Student: What is the target?

Tutor: It is an AsnC family transcriptional regulator. The site combines a helical stretch with a neighbouring strand and the loop between them.

Student: Here are the sequences.

Target: MTALDRIDLHLLAVLQTEGRITNAELAERVNLSPSACLRRLQRLEADQVVTGYAAQVDPLAVGLGLQAFVRVQLVKHEAEVIERFVERVNGWDEVVACHALTGDMDYLLHVYVADLADFSRFLLDRLLNAAGVADVNSSFVLRTVKRSPSLPLPRAENPPSPSHNVAGNRR

Starting nanobody: DVQLQESGGGLVQAGGSLRLSCAASGSILDFIMVGWWRQAPGKEREFVARIILNSDIGLADSVKGRFTISIDSAENTLALQMNRLKPEDTAVYYCFAFLTRFYWGQGTQVTVSS

Predicted structure:
Amino acid sequence: MTALDRIDLHLLAVLQTEGRITNAELAERVNLSPSACLRRLQRLEADQVVTGYAAQVDPLAVGLGLQAFVRVQLVKHEAEVIERFVERVNGWDEVVACHALTGDMDYLLHVYVADLADFSRFLLDRLLNAAGVADVNSSFVLRTVKRSPSLPLPRAENPPSPSHNVAGNRR
Amino acid sequence: DVQLQESGGGLVQAGGSLRLSCAASGSILDFIMVGWWRQAPGKEREFVARIILNSDIGLADSVKGRFTISIDSAENTLALQMNRLKPEDTAVYYCFAFLTRFYWGQGTQVTVSS
């Protein structure tokens, strides 16, 4: 696994906020020739350091008026119960993220639906019908105080250990 | 803290009727969803009926046409009218209410003899 250098981290920092930047503009921003910039970007993509590009969509503009975080407790922590739950969750379009957590809950789901009626149907039709779900507790988002599209990339004074990808703070 | 208490269960012959009632410690109209679930001995629990936002009624296919769910705002209760009862309707019936989490009653036994 090749370590990221200072120029790689600068490319990533620009790309995290300007995903439609042209190669010419990106090269200028990081003080590279267009060909050198392209070679670095293609390597970052091939190595899956850059995993993809996607538009950011306003949920309200597309009719998704309710955002919730749903805490789920399973009855048992056996592999079969977990595998079945994870498989079901991956099929639920309403769930945009699902995290296995340490602590007093098993999973945290990030849910978008149109309104409270749709959320209630999601709970009944999906979560409560899923085998192994013992408890559900929901928190509705009243206001989003902070949302960052960017990871805190490290400052590249020295290369990190060669066996991992670097993530860190840019500011 | 929300407390739910079911009543109205009992023994009834097949083809008969029962009316279950669920009293809530707070206003029943303040919940996003209220309803009934049941569990027969040795079987998994099963959805029966619910009301979403005090108006959107849904029933399980197995009881559609035979059961009616309603809110009595004057008595502050949730009711389940069960008609044309069958032996397979035998179960403990649980009232539930949802706001941010689920609250469950202790259950009332319904037994339908053939």
């Amino acid at each position: 696994m090749t370590a990221l250098d200072r120029i790689d981290l600068h490319l990533l920092a620009v790309l995290q906020t300007e995903g439609r930047i042209t190669n010419a503009e990106l090269a200028e921003r990081v003080n590279l020739s267009p060909s050198a910039c392209l070679r670095r970007l293609q390597r970052l993509e091939a190595d899956q350091v850059v995993t993809g590009y996607a538009a950011q969509v306003d949920p309200l503009a597309v009719g998704l008026g309710l955002q919730a975080f749903v805490r789920v407790q399973l009855v048992k922590h056996e592999a079969e119960v977990i595998e079945r739950f994870v498989e079901r969750v991956n099929g639920w379009d309403e769930v945009v993220a699902c995290h296995a957590l340490t602590g007093d809950m098993d999973y945290l789901l990030h849910v978008y639906v149109a309104d409270l009626a749709d959320f209630s149907r999601f709970l009944l039709d999906r979560l409560l019908n899923a085998a192994g779900v013992a408890d559900v507790n929901s928190s509705f988002v009243l206001r989003t105080v902070k949302r960052s599209p960017s990871l805190p990339l490290p400052r590249a004074e020295n290369p990190p250990s060669p066996s991992h990808n670097v993530a860190g703070n840019r500011r | 803290d929300v407390q739910l208490q079911e009543s109205g269960g009992g023994l009834v012959q097949a083809g008969g009727s029962l009316r279950l009632s669920c009293a809530a410690s707070g206003s029943i109209l303040d919940f996003i969803m209220v309803g009934w679930w049941r569990q027969a001995p040795g079987k998994e629990r099963e959805f029966v009926a619910r009301i979403i936002l005090n108006s959107d009624i849904g029933l399980a296919d197995s009881v559609k046409g035979r059961f009616t769910i309603s809110i009595d705002s004057a008595e502050n209760t949730l009711a389940l009218q069960m008609n044309r009862l069958k032996p397979e309707d035998t179960a403990v019936y649980y009232c539930f209410a949802f706001l941010t989490r689920f609250y469950w009653g202790q259950g009332t036994q319904v037994t339908v003899s053939s």

Tutor: Every outcome we discuss is a prediction from a modelled target–binder complex, and nothing is measured. Numbering runs sequentially along each chain, without an antibody scheme. Mutations are always in the binder, and the best design so far is the template.

Student: What does M33Q/R50V/R101Y do?

Tutor: It is predicted to destabilize the complex. In the template, M33 and R50 rest against the target's L124, and R101 against its N137. Polar glutamine may suit that leucine poorly, but the mutant has no reliable pose to inspect.

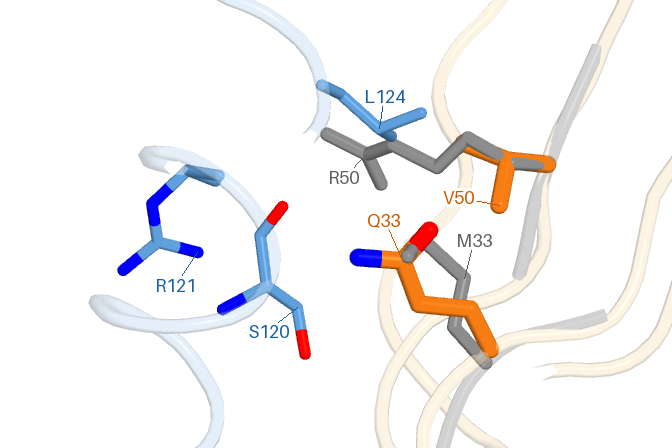
M33Q/R50V overlaid on the template's pose near target S120 and L124, with old side chains gray, new ones orange and target residues blue. Each close-up shows one of several predicted models, with close polar atoms joined by dashes; the description keeps to bonds found in a majority of the models.

Student: And I52Q/F96W/F98Q?

Tutor: This is predicted to be harmful, and its placement is uncertain. I52 meets target A117 and S120, F96 grazes L124, and F98 covers F119 and L123. The glutamines plausibly weaken nonpolar contact with the helix.

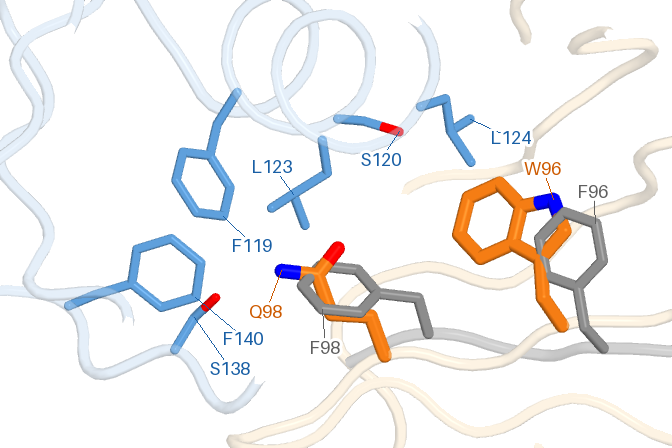
F98Q/F96W beside target F119, L123 and L124.

Student: What about I32F/M33F/I52Y?

Tutor: The prediction is a destabilized complex, without a dependable pose. I32 normally touches target L116 and F140, while M33 and I52 flank S120. Aromatic rings may be too bulky here.

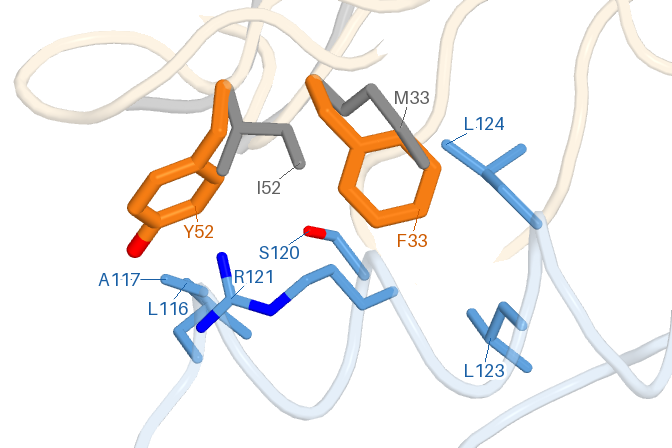
I52Y/M33F near target A117, S120 and L124.

Student: How does R50W/T100H/F102L fare?

Tutor: It is predicted to be harmful too. The template's T100 makes a backbone hydrogen bond with target S138, and F102 lies against L123 and L128. With the mutant's position unresolved, the contacts don't identify a cause.

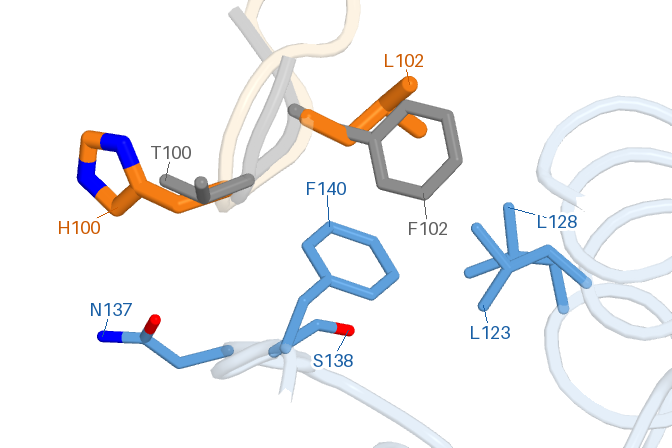
F102L/T100H near target L123, L128 and S138.

Student: And R50W/D56E/F98L?

Tutor: These are predicted to destabilize the complex, leaving no clear docking. D56 forms a salt bridge with target R121, and glutamate keeps the charge but changes the reach. Leucine removes F98's ring, which may matter more.

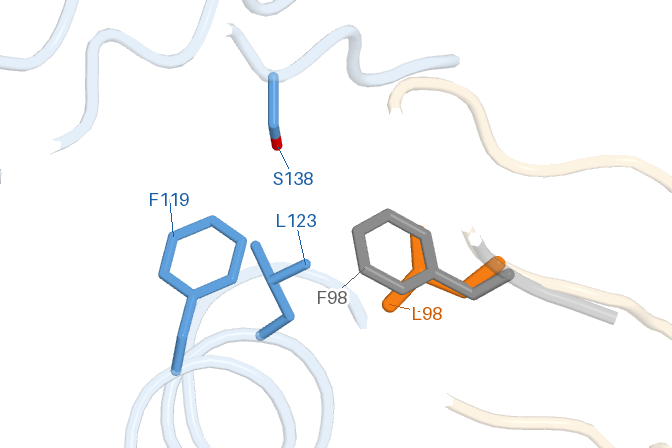
F98L beside target F119 and L123.

Student: What happens with R50Q/I52K/D56Y?

Tutor: A harmful change is predicted, again without a trustworthy pose. Tyrosine cannot keep the salt bridge to target R121, and lysine brings positive charge near that arginine, possibly causing repulsion.

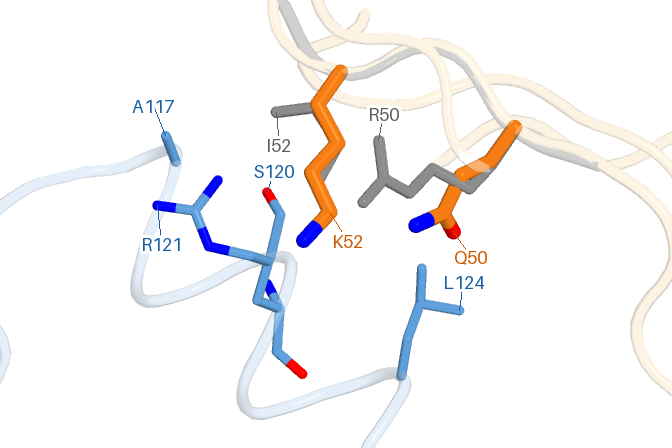
I52K/R50Q overlaid on the template's pose near target A117, S120, R121 and L124.

Student: And F96R/F98L/T100A?

Tutor: It is predicted to destabilize the complex, and the model cannot place it reliably. It removes two aromatic rings and introduces a charge near target L124, probably a poor match for the leucine-rich surface.

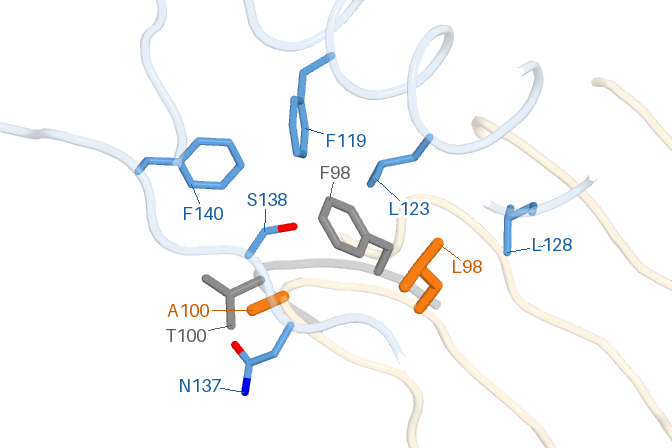
F98L/T100A near target F119, L123 and S138.

Student: What about M33I/F98Y/T100F?

Tutor: This is predicted to stabilize the complex and becomes the template. I33 keeps methionine's contacts with target S120 and L124. Y98 still meets L123 and adds a hydrogen bond to S138. F100 retains the backbone bond to S138 while reaching F140, and the binder's F102 gains L124. The added hydrogen bond and aromatic contact plausibly help, though no mutation is isolated.

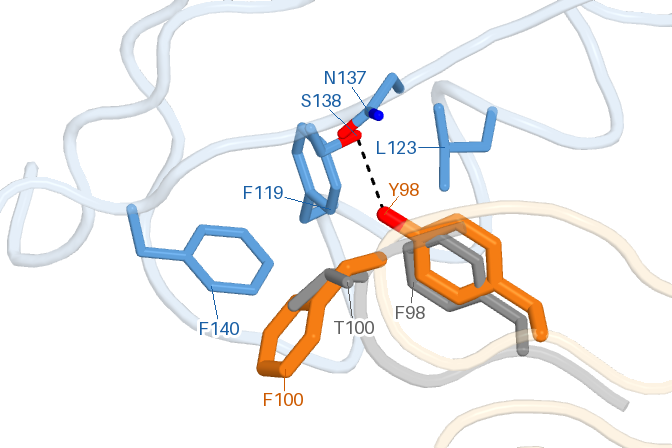
F98Y/T100F beside target L123, S138 and F140.

Student: How does L53T/Y98R/R101W compare?

Tutor: It is predicted to be very harmful, with no convincing pose. In this template, L53 touches target L116 and A117, and R101 forms a salt bridge with D135. Tryptophan cannot replace that charge, and arginine at 98 probably suits L123 poorly.

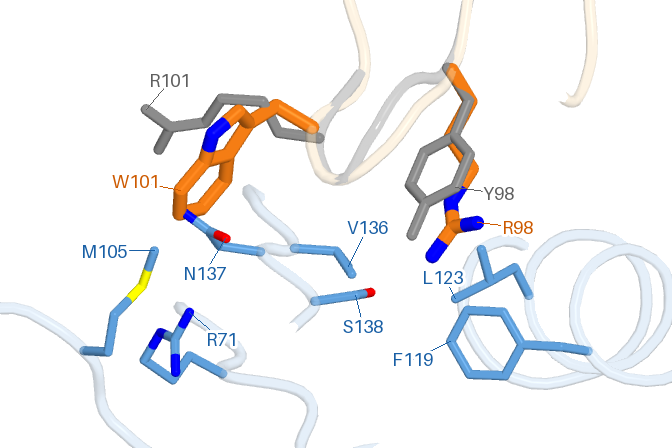
Y98R/R101W overlaid on the template's pose near target F119, L123, N137 and S138.

Student: And L53D/S55D/F102I?

Tutor: It is predicted to stabilize the complex greatly, and is carried forward. Residue 102 gives up target L123 and L124, keeps L128, and now meets D135 and V136, with a backbone hydrogen bond to V136. Isoleucine branches at its beta carbon and favors extended backbones, which may encourage strand pairing. The binder's R45 also gains a hydrogen bond to V133's backbone, and F96 reaches L128. Neither aspartate makes lasting target contact, so their contribution is unclear.

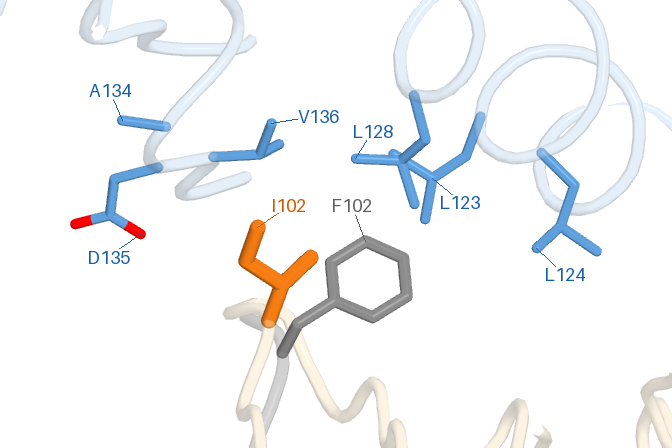
F102I near target L128, D135 and V136.

Student: What does R50L/D56E/Y98M do?

Tutor: Strong destabilization is predicted, and the pose becomes uncertain. R50 touches target L124, while D56 now only brushes R121. Methionine lacks the ring and hydroxyl with which Y98 engages F119, L123 and S138, a plausible cost.

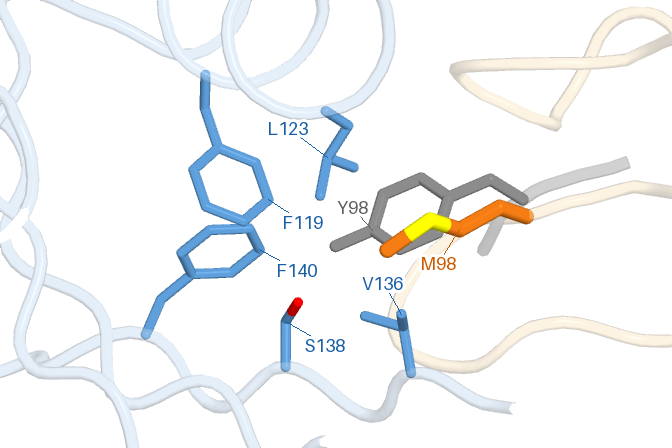
Y98M beside target F119, L123 and S138.

Student: And I52Y/F100A/R101E?

Tutor: This is predicted to be very harmful, with no settled arrangement. Alanine removes the ring against target F140, and glutamate likely repels D135, R101's salt-bridge partner. Tyrosine at 52 may also crowd the helix.

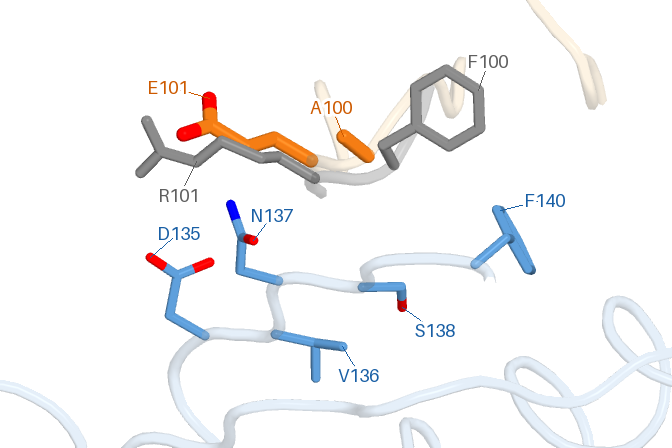
F100A/R101E near target D135, N137 and F140.

Student: What about R50H/D56S/I102V?

Tutor: It is predicted to be harmless but no better, so the template stays. H50 still meets target L124, and S56 loses the faint R121 contact. V102 loses L128 but keeps D135, V136 and the backbone bond, while F100 gains a backbone hydrogen bond to S138. Valine is also beta-branched, which fits the strand-pairing idea, and neither R50 nor D56 looks essential here.

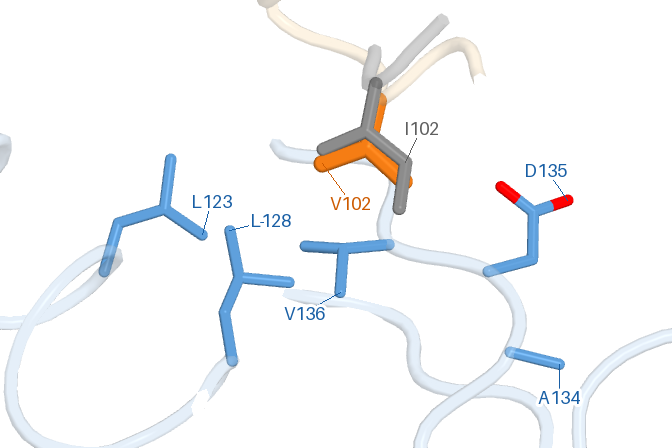
I102V near target L128, D135 and V136.

Student: And R50Y/I52S/Y98H?

Tutor: These are predicted to destabilize the complex severely, leaving its geometry in doubt. Serine offers less surface than I52 does to target S120 and L124. Histidine, smaller and more polar than tyrosine, may fit F119 and L123 poorly.

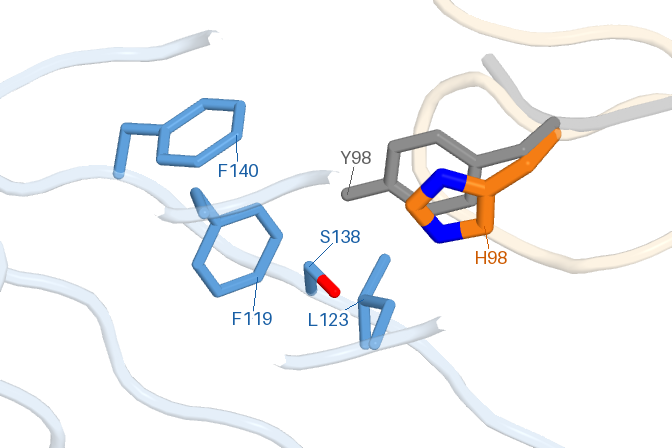
Y98H beside target F119, L123 and S138.

Student: How does F96Y/R101S/I102N fare?

Tutor: Considerable harm is predicted, with no credible pose. Serine forfeits the salt bridge to target D135. Both F96 and I102 contact L128, and their more polar replacements probably suit it less.

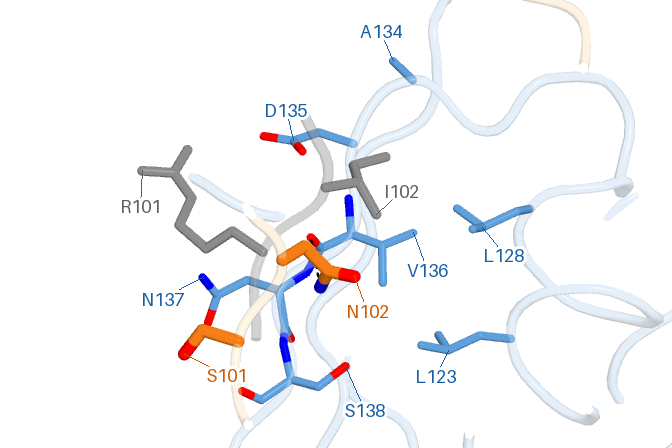
I102N/R101S near target L128, D135, V136 and N137.

Student: And I32L/F96A/Y98M?

Tutor: It is predicted to be strongly destabilizing, and its docking is unresolved. I32L changes the shape facing target L116, while the others strip rings from L128, F119 and L123. Hydrophobicity alone seems insufficient.

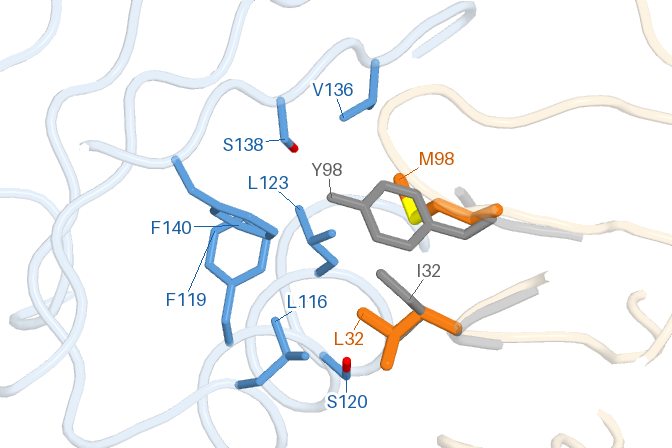
Y98M/I32L near target L116, F119, L123 and S138.

Student: What about F31L/I52L/N54S?

Tutor: This is predicted to be helpful and becomes the template. L52 keeps target S120 and trades L124 for L116 and A117, suggesting a better fit along the helix. F100 adds a backbone hydrogen bond to S138, while I33 loses L124. Residues 31 and 54 have no persistent target contact before or after, though indirect effects remain possible.

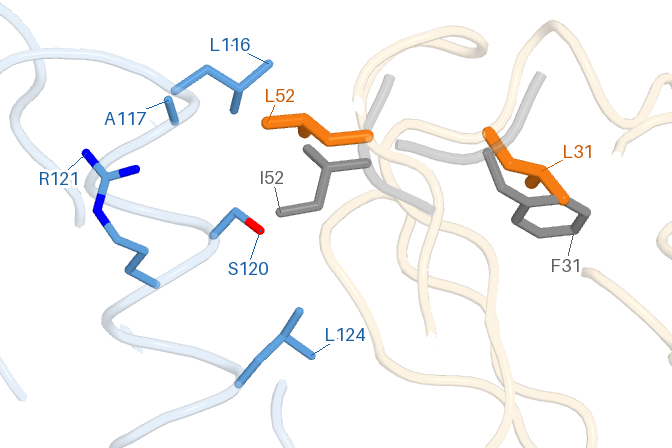
I52L/F31L near target L116, A117, S120 and L124.

Student: Which design is best overall?

Tutor: That one, with a confidently modelled interface and a complex predicted to be far more stable than the start. It carries F31L/M33I/I52L/L53D/N54S/S55D/F98Y/T100F/F102I.

Final nanobody: DVQLQESGGGLVQAGGSLRLSCAASGSILDLIIVGWWRQAPGKEREFVARILDSDDIGLADSVKGRFTISIDSAENTLALQMNRLKPEDTAVYYCFAYLFRIYWGQGTQVTVSS

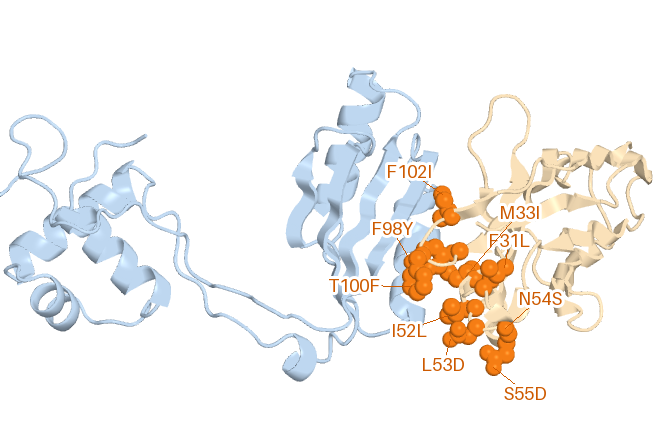
The whole final complex, with the target pale blue, the binder pale orange and side chains that differ from the start as orange spheres.

Student: So what does this target want from a binder?

Tutor: The predictions favor nonpolar cover for the helix and backbone pairing with the strand. Aliphatic I32, I33 and L52 cover the target's L116, A117 and S120, while aromatic W37 and F96 meet its L124 and L128. Framework R45 hydrogen-bonds to the backbone of target L128 and V133.

In CDR3, they favor tyrosine at 98 for target F119, L123 and S138, phenylalanine at 100 for F140, arginine at 101 for D135, and beta-branched isoleucine or valine at 102 alongside V136.

They disfavor losing the six-membered ring at 98, replacing F96 or R101, and putting aromatic or polar residues at 33 or 52. Because the mutations come in groups, each single-position preference remains an inference.